The site considered here on archaeal Gar1, a protein of the H/ACA RNA-protein complex, poses a mixed chemical problem. Small nonpolar patches lie among flexible, positively charged side chains, and a nanobody must cover the former without leaving the latter cut off from water or polar partners. All structures and outcomes below are computed, and none has been checked by experiment.

Target sequence: MLVLGKVIRVTREGRLIVKARAVPKLGADVYDSAANLVGLVYDIIGPVSSPYVVVKVTSPRIRKPHYLLNRLLYATEVARRLRGVRR

Starting nanobody: QVKLEESGGGLVQAGGSLRLSCAASGSTSPIIVMGWFRQAPGKEREFVADINLIFSNKYYADSVKGRFTIYRDNYKNTVYLQMNSLKPEDTAVYYCNAIVAGLSSQYWGQGTQVTVSS

Backbone model:
């Protein structure tokens, strides 16, 4: 797994914005520091020099993801299929 | 897609034990988490316990910690919930949940009733 970065914001939709320390693959599974599943990499946004990762929370036991603010998240290096077949 | 079949529910006196089972079939993608939620009448569904099938770590709700144990079968997509020292407040329908890799693919069982009499 790679160190994704710290959670800096939770959106109104309950997604996590992570200040990226490394650029993951879209659809990669995302874990907290205790190896609990949080969700998946939904999008990568911002400038190339300072990217941010949008994490979609998929774990049903996470109701209020705000407890993850300022925490490090981790991503698998193998992408899951998010948008169908690549060319 | 994935089908989840729960079993092992029933009626038991307070202080007793039950073991729930959940068998998963039909998955075309790896199942990464399996676990249990419960819902009492008129209440919201609440988390009970889960196990990560990749890293083998377990997590428990505070209300069941020390009384319930989740574990997996080493050879098939089956998880168990051993419930000891049962209390009337554990009375609920228990639902198995599975999280499959990919586009937020969650699957739920039909539920099994657990009734703890005083």
């Amino acid at each position: 797994m790679l160190v994704l970065g710290k959670v800096i914001r939770v959106t109104r939709e309950g997604r996590l914005i992570v200040k990226a320390r490394a650029v993951p693959k879209l659809g990669a599974d995302v874990y907290d520091s205790a190896a609990n599943l949080v969700g998946l990499v939904y999008d990568i946004i911002g400038p190339v020099s300072s990217p941010y990762v949008v994490v979609k929370v998929t774990s049903p036991r996470i109701r209020k993801p705000h407890y993850l603010l300022n925490r490090l998240l981790y991503a698998t290096e193998v992408a899951r299929r998010l948008r169908g077949v690549r060319r | 897609q994935v089908k989840l079949e729960e079993s092992g529910g029933g009626l038991v006196q307070a202080g007793g034990s039950l073991r729930l089972s959940c068998a998963a079939s039909g998955s075309t993608s790896p199942i990464i988490v399996m676990g249990w939620f419960r819902q009492a009448p008129g209440k919201e569904r609440e988390f009970v316990a889960d196990i990560n099938l990749i890293f083998s770590n377990k997590y428990y709700a505070d209300s069941v910690k020390g009384r319930f144990t989740i574990y997996r079968d080493n050879y098939k997509n089956t998880v168990y919930l051993q419930m000891n020292s049962l209390k009337p407040e554990d009375t609920a329908v228990y639902y198995c949940n599975a999280i499959v890799a990919g586009l937020s693919s969650q699957y739920w069982g039909q539920g099994t009733q657990v009734t703890v009499s005083s």

Numbering runs sequentially along each chain and follows no antibody scheme. Initially, binder I32, V33 and I99 gather around target L37, while F37, I99 and W108 cover target P60. Binder D50 and E44 form salt bridges with target R61 and R63, respectively. Each mutant is compared with the parent sequence, the best design up to that point.

## Mutant 1: V33T

V33T gives a poorer predicted binder. In CDR1, valine packs against target L37, whereas threonine only grazes it, plausibly because a hydroxyl replaces a methyl beside a nonpolar surface. The pose also shifts, with binder I99 reaching target T58 and binder F55 leaving target M1. The parent sequence stays.

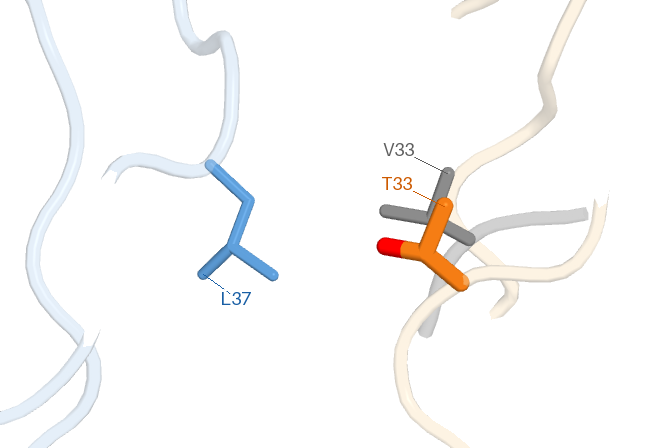
V33T beside target L37, with the old side chain gray, the new one orange and the target's residues blue. Only one of the repeated predictions is pictured each time, with dashes for its possible hydrogen bonds; some don't hold up in repeat predictions, and the text doesn't count them.

## Mutant 2: P30L + N57L

P30L + N57L is a poorer predicted binder. Position 30 in CDR1 has no stable target contact in either form. In CDR2, N57 hydrogen-bonds to target N36 and the backbone of A35, while leucine merely brushes A35. Losing the amide is the likelier cause, though it is not isolated, and neither mutation is kept.

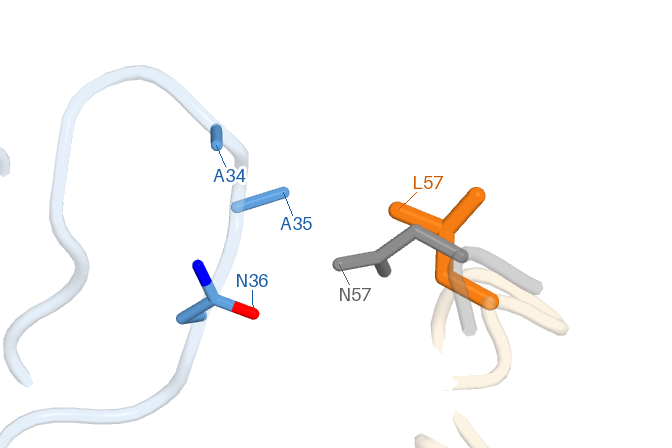
N57L with target A34, A35 and N36.

## Mutant 3: D50N + S104P

With D50N + S104P, predicted binding is much poorer, and no reliable binding geometry emerges. D50N removes the CDR2 charge that pairs with target R61. S104P constrains the CDR3 backbone where it lightly meets target L40, K56 and T58. Either could be responsible, and both are discarded.

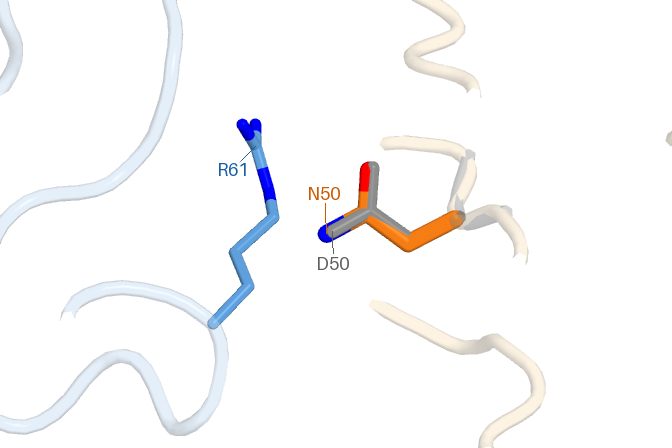
D50N and target R61, with the mutant laid onto the parent's pose.

## Mutant 4: F55L + N97Y

F55L + N97Y yields a better predicted binder. In CDR2, phenylalanine spans target M1, Y31 and A35, while leucine retains only Y31. At the base of CDR3, tyrosine packs on target P60, which asparagine scarcely reaches. Binder Y59 and I99 also gain packing on target N36 and T58, respectively. A ring against proline is a plausible benefit, but the mutations cannot be credited separately. Both enter the parent sequence.

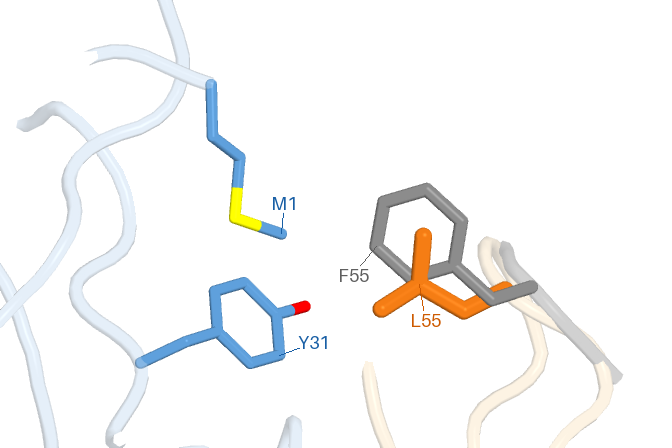
F55L with target M1 and Y31, the old binder laid onto the new pose.

## Mutant 5: G26D + N52V

The G26D + N52V mutant is a poorer predicted binder. Position 26 in CDR1 stays clear of the target. In CDR2, valine replaces the hydrogen bond from N52 to target Y31 with packing, and binder N57 loses its bond to the target A35 backbone. Nonpolar contact seems an inadequate substitute here, and the parent is retained.

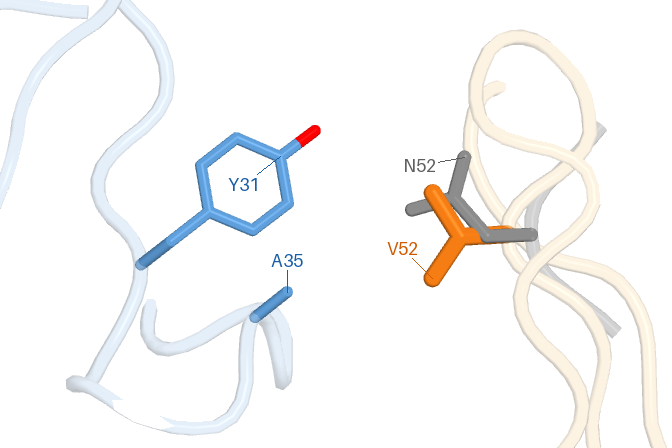
N52V with target Y31 and A35.

## Mutant 6: I32Y + Y59F + G102Q

I32Y + Y59F + G102Q makes a much poorer predicted binder, which cannot be placed reliably. In the parent, I32 packs on target L37, and G102 skims target L40, R80 and R83, so larger residues may crowd either spot. Y59 packs on target N36 and R61 and hydrogen-bonds to the A34 and A35 backbone, presumably through the hydroxyl that phenylalanine lacks. The cause is unresolved, and all three are dropped.

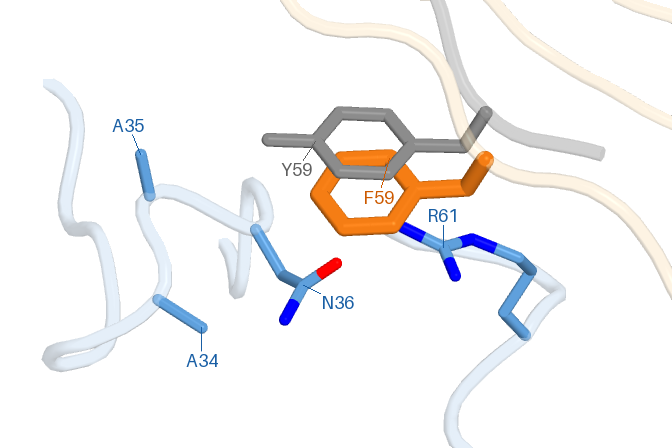
Y59F with target A34, A35, N36 and R61.

## Mutant 7: Y97G + I99L

Y97G + I99L produces a poorer predicted binder with a different pose. Glycine gives up the packing on target P60 and only brushes L82. Position 99 in CDR3 leaves target L37, T58 and P60 for R80, R81 and L82. Together the mutations appear to unseat the loop from its nonpolar patch, and neither is adopted.

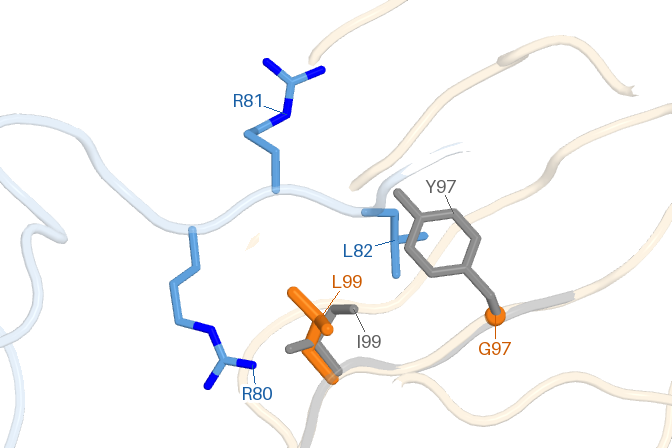
Y97G + I99L with target R80, R81 and L82, the old binder laid onto the new pose.

## Mutant 8: I99P

I99P alone gives a much poorer predicted binder, with no dependable model of the complex. Isoleucine packs on target L37, T58 and P60. Proline is also nonpolar, but it lacks a backbone NH and restricts the chain, so it probably distorts CDR3. The parent stands.

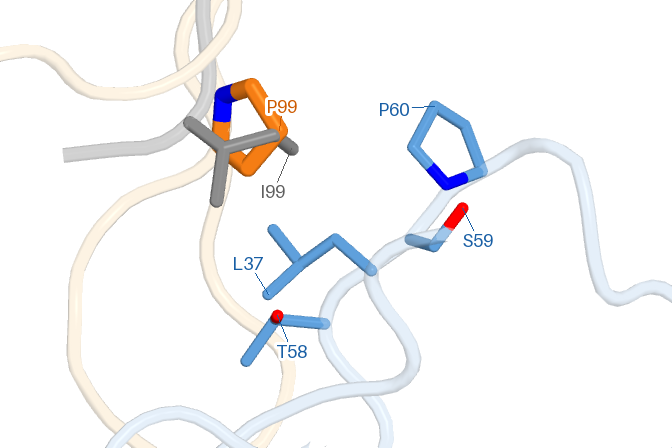
I99P with target L37, T58, S59 and P60, the mutant laid onto the parent's pose.

## Mutant 9: S27N + S29T + A101G

S27N + S29T + A101G is a comparable predicted binder. In CDR1, position 27 remains without a stable contact, and position 29 trades a glancing contact with target R83 for one with R81. In CDR3, A101 packs on target R80, while glycine only skirts R81. These peripheral contacts seem to matter little, and the parent is unchanged.

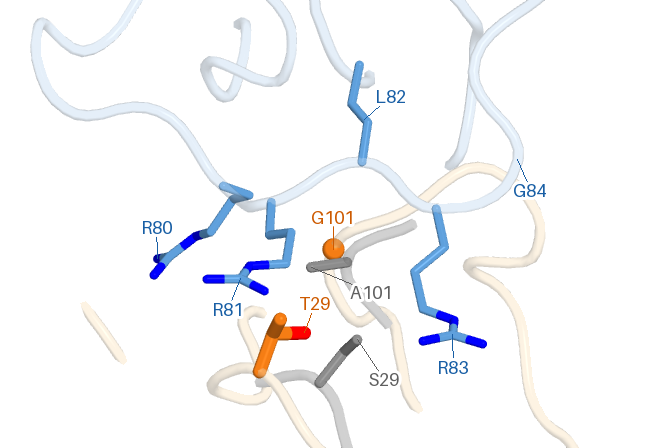
S29T and A101G beside target R80 to G84.

## Mutant 10: D50Q

Predicted binding is much poorer with D50Q, and the nanobody finds no convincing placement. Glutamine can form hydrogen bonds but is neutral and longer than aspartate, so the salt bridge to target R61 is forfeited. Together with the D50N mutant, this suggests a need for negative charge here. D50 is retained.

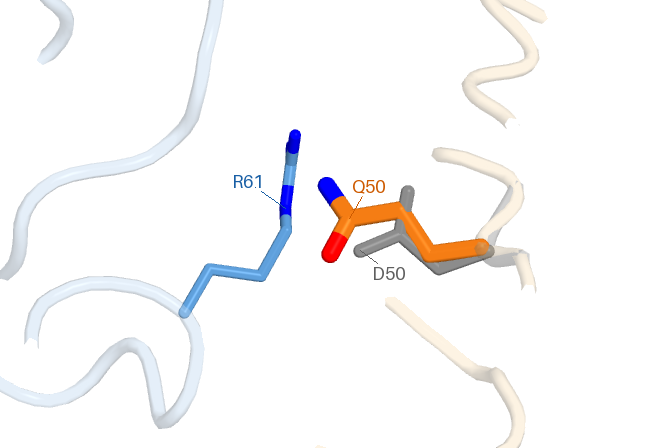
D50Q and target R61, with the mutant laid onto the parent's pose.

## Mutant 11: T28Q + D50Q + S105N

T28Q + D50Q + S105N is a much poorer predicted binder, again without a trustworthy pose. In the parent, T28 in CDR1 has no stable contact, and S105 in CDR3 packs on target T58. D50Q, which removes the partner of target R61, suffices for such a loss, so little is learned about the other two. None is kept.

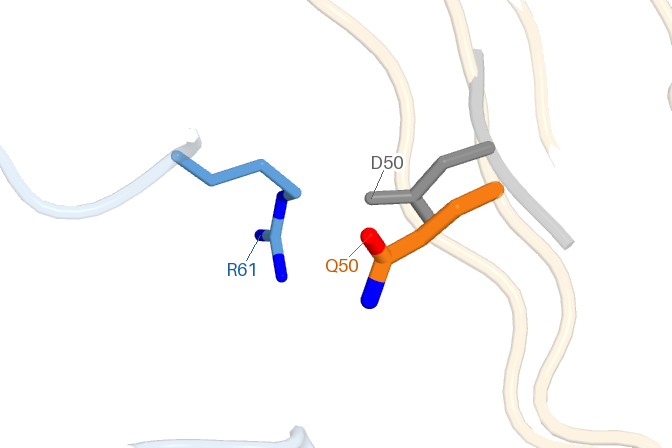
D50Q beside target R61.

## Mutant 12: I32A + I99V + G102R

Combining I32A + I99V + G102R gives a poorer predicted binder. Alanine loses target L37 and only grazes D29, while valine keeps L37 but not T58 or P60. R102 packs on target G27, makes a backbone hydrogen bond with D29 and forms a salt bridge with E77, and binder L55 reaches target M1. These gains apparently fail to offset thinner packing around L37, and the parent remains.

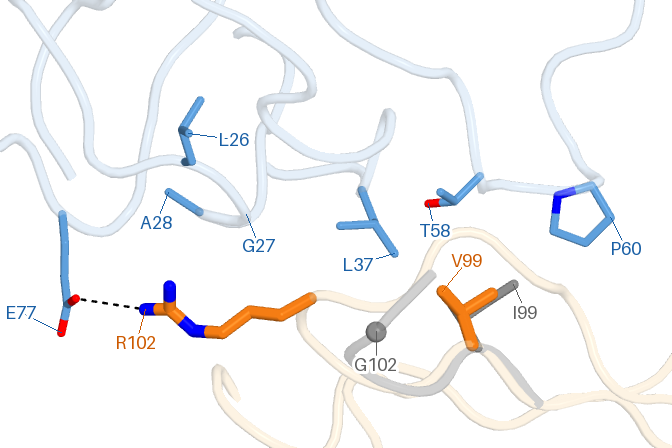
G102R and I99V with target L26, G27, A28, L37, T58, P60 and E77.

## Mutant 13: I99V

On its own, I99V is a better predicted binder. Valine packs on target L37 and T58 but relinquishes P60. Binder S104 gains a hydrogen bond to target K56, and binder L55 meets target M1, so the shorter branched side chain may let the loops settle more favorably. This points to I32A, G102R or both as the liability in the previous mutant. V99 joins the parent sequence.

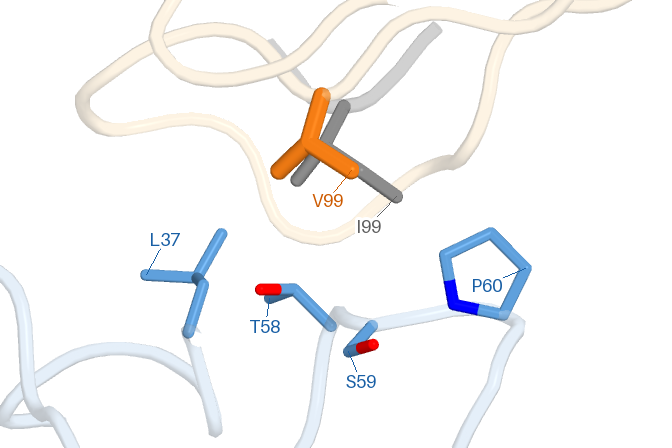
I99V with target L37, T58, S59 and P60.

## Mutant 14: Y97R + V99E + S104Y

Y97R + V99E + S104Y results in a much poorer predicted binder, whose placement is uncertain. Charges replace the residues packing on target P60, L37 and T58, and a bulky ring replaces the serine bonded to target K56. Burying charge on a nonpolar patch is probably costly, although no single mutation can be blamed. All are rejected.

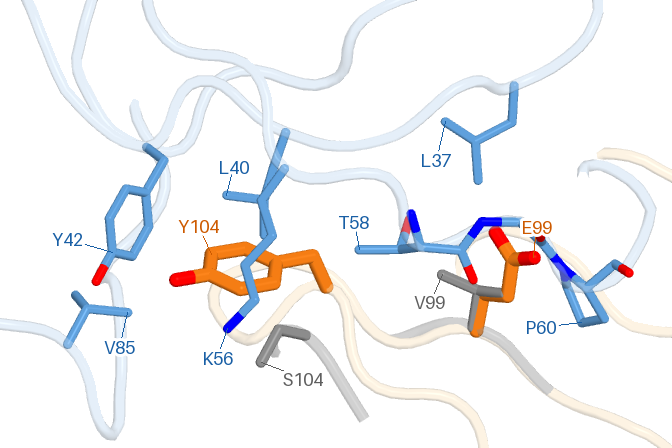
S104Y and V99E near target L37, K56, T58 and P60, the mutant laid onto the parent's pose.

## Mutant 15: V33T

In the current parent sequence, V33T gives a much poorer predicted binder. As before, firm packing on target L37 becomes marginal. That contact change does not explain why the penalty is now larger. The parent keeps valine.

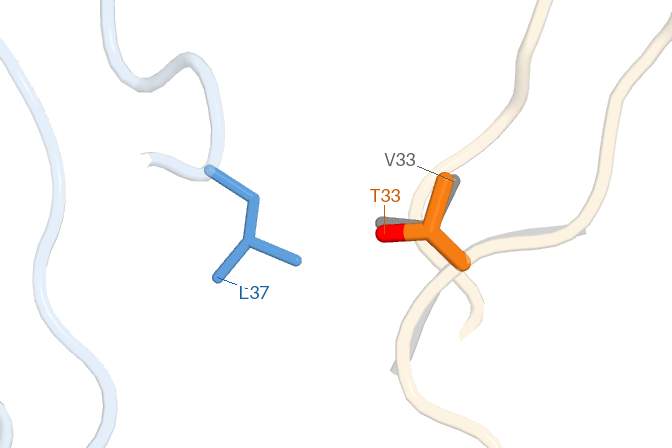
V33T beside target L37.

## Mutant 16: V33T + Y97N + L103S

V33T + Y97N + L103S is a better predicted binder. Here T33 does pack on target L37, and N97 maintains the contact with P60 that tyrosine made. In CDR3, L103 packs on target R83, while serine only brushes L40, T58 and R83. Since V33T alone harms this same parent, Y97N, L103S or both must compensate, perhaps by allowing a closer fit, though the contacts do not show how. All three are carried forward.

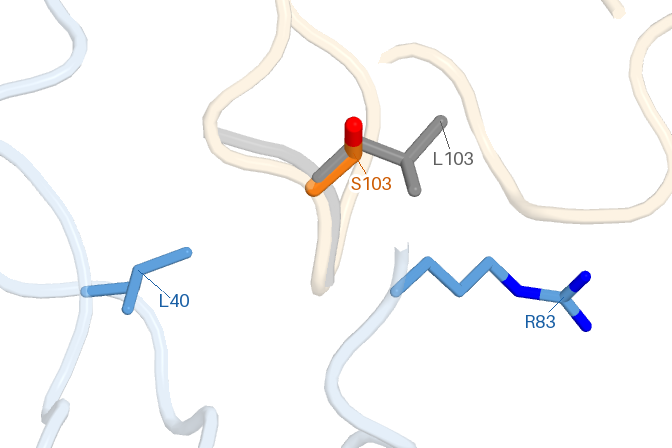
L103S with target L40 and R83.

## Mutant 17: N97Y + G102P

N97Y + G102P makes a much poorer predicted binder, for which no credible pose is found. In the parent, N97 packs on target P60, and G102 forms a main-chain hydrogen bond with the target R83 backbone. Proline cannot donate such a bond and stiffens the loop. Tyrosine was accommodated earlier, making proline the stronger suspect, though tyrosine may also fit badly beside T33. Neither is kept.

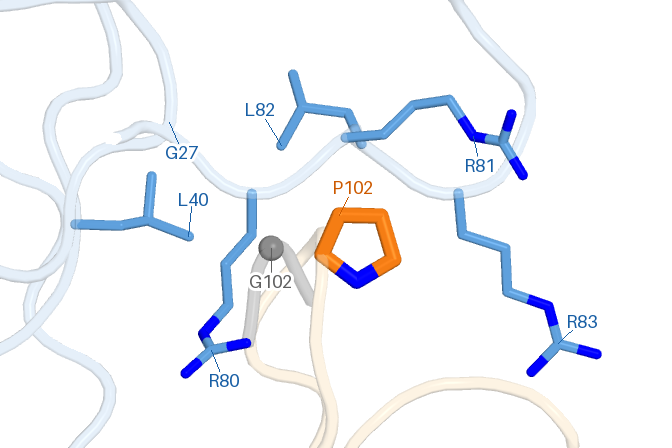
G102P with target G27, L40 and R80 to R83.

## The resulting design

Mutant 16 is the best design overall. It is a far better predicted binder than the start, with a confidently modelled interface. Position 97 has returned to asparagine, so the net mutations are V33T + F55L + I99V + L103S.

Final nanobody: QVKLEESGGGLVQAGGSLRLSCAASGSTSPIITMGWFRQAPGKEREFVADINLILSNKYYADSVKGRFTIYRDNYKNTVYLQMNSLKPEDTAVYYCNAVVAGSSSQYWGQGTQVTVSS

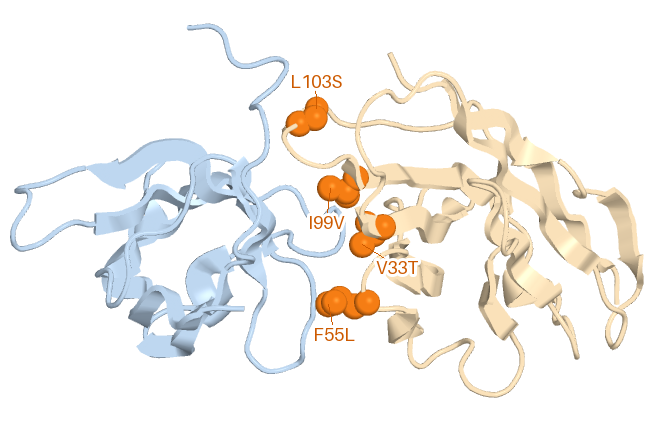
The final complex, with the target pale blue, the binder pale orange and side chains that differ from the start as orange spheres.

The predictions favor an aspartate at binder position 50 paired with target R61, which binder F37, F47 and Y59 also pack against. Framework E44 and R45 engage target R63 and W108 covers P60, though no mutant probes these residues. Around target L37, the favored arrangement is compact and β-branched, with I32, V99 and valine or threonine at 33, the threonine succeeding only alongside N97 and S103. Against target P60, either asparagine or tyrosine can serve at 97, depending on its neighbors.

At the edges, the models favor hydrogen-bonding groups: binder N52 for target Y31, N57 for the target A35 backbone, S104 for target K56 and the G102 backbone for target R83. Binder L55 adds packing on Y31. They disfavor neutral amides at 50 and proline at 99 and, on the weaker evidence of combined mutations, proline elsewhere in CDR3, charges against L37 and P60, and nonpolar replacements for the CDR2 asparagines.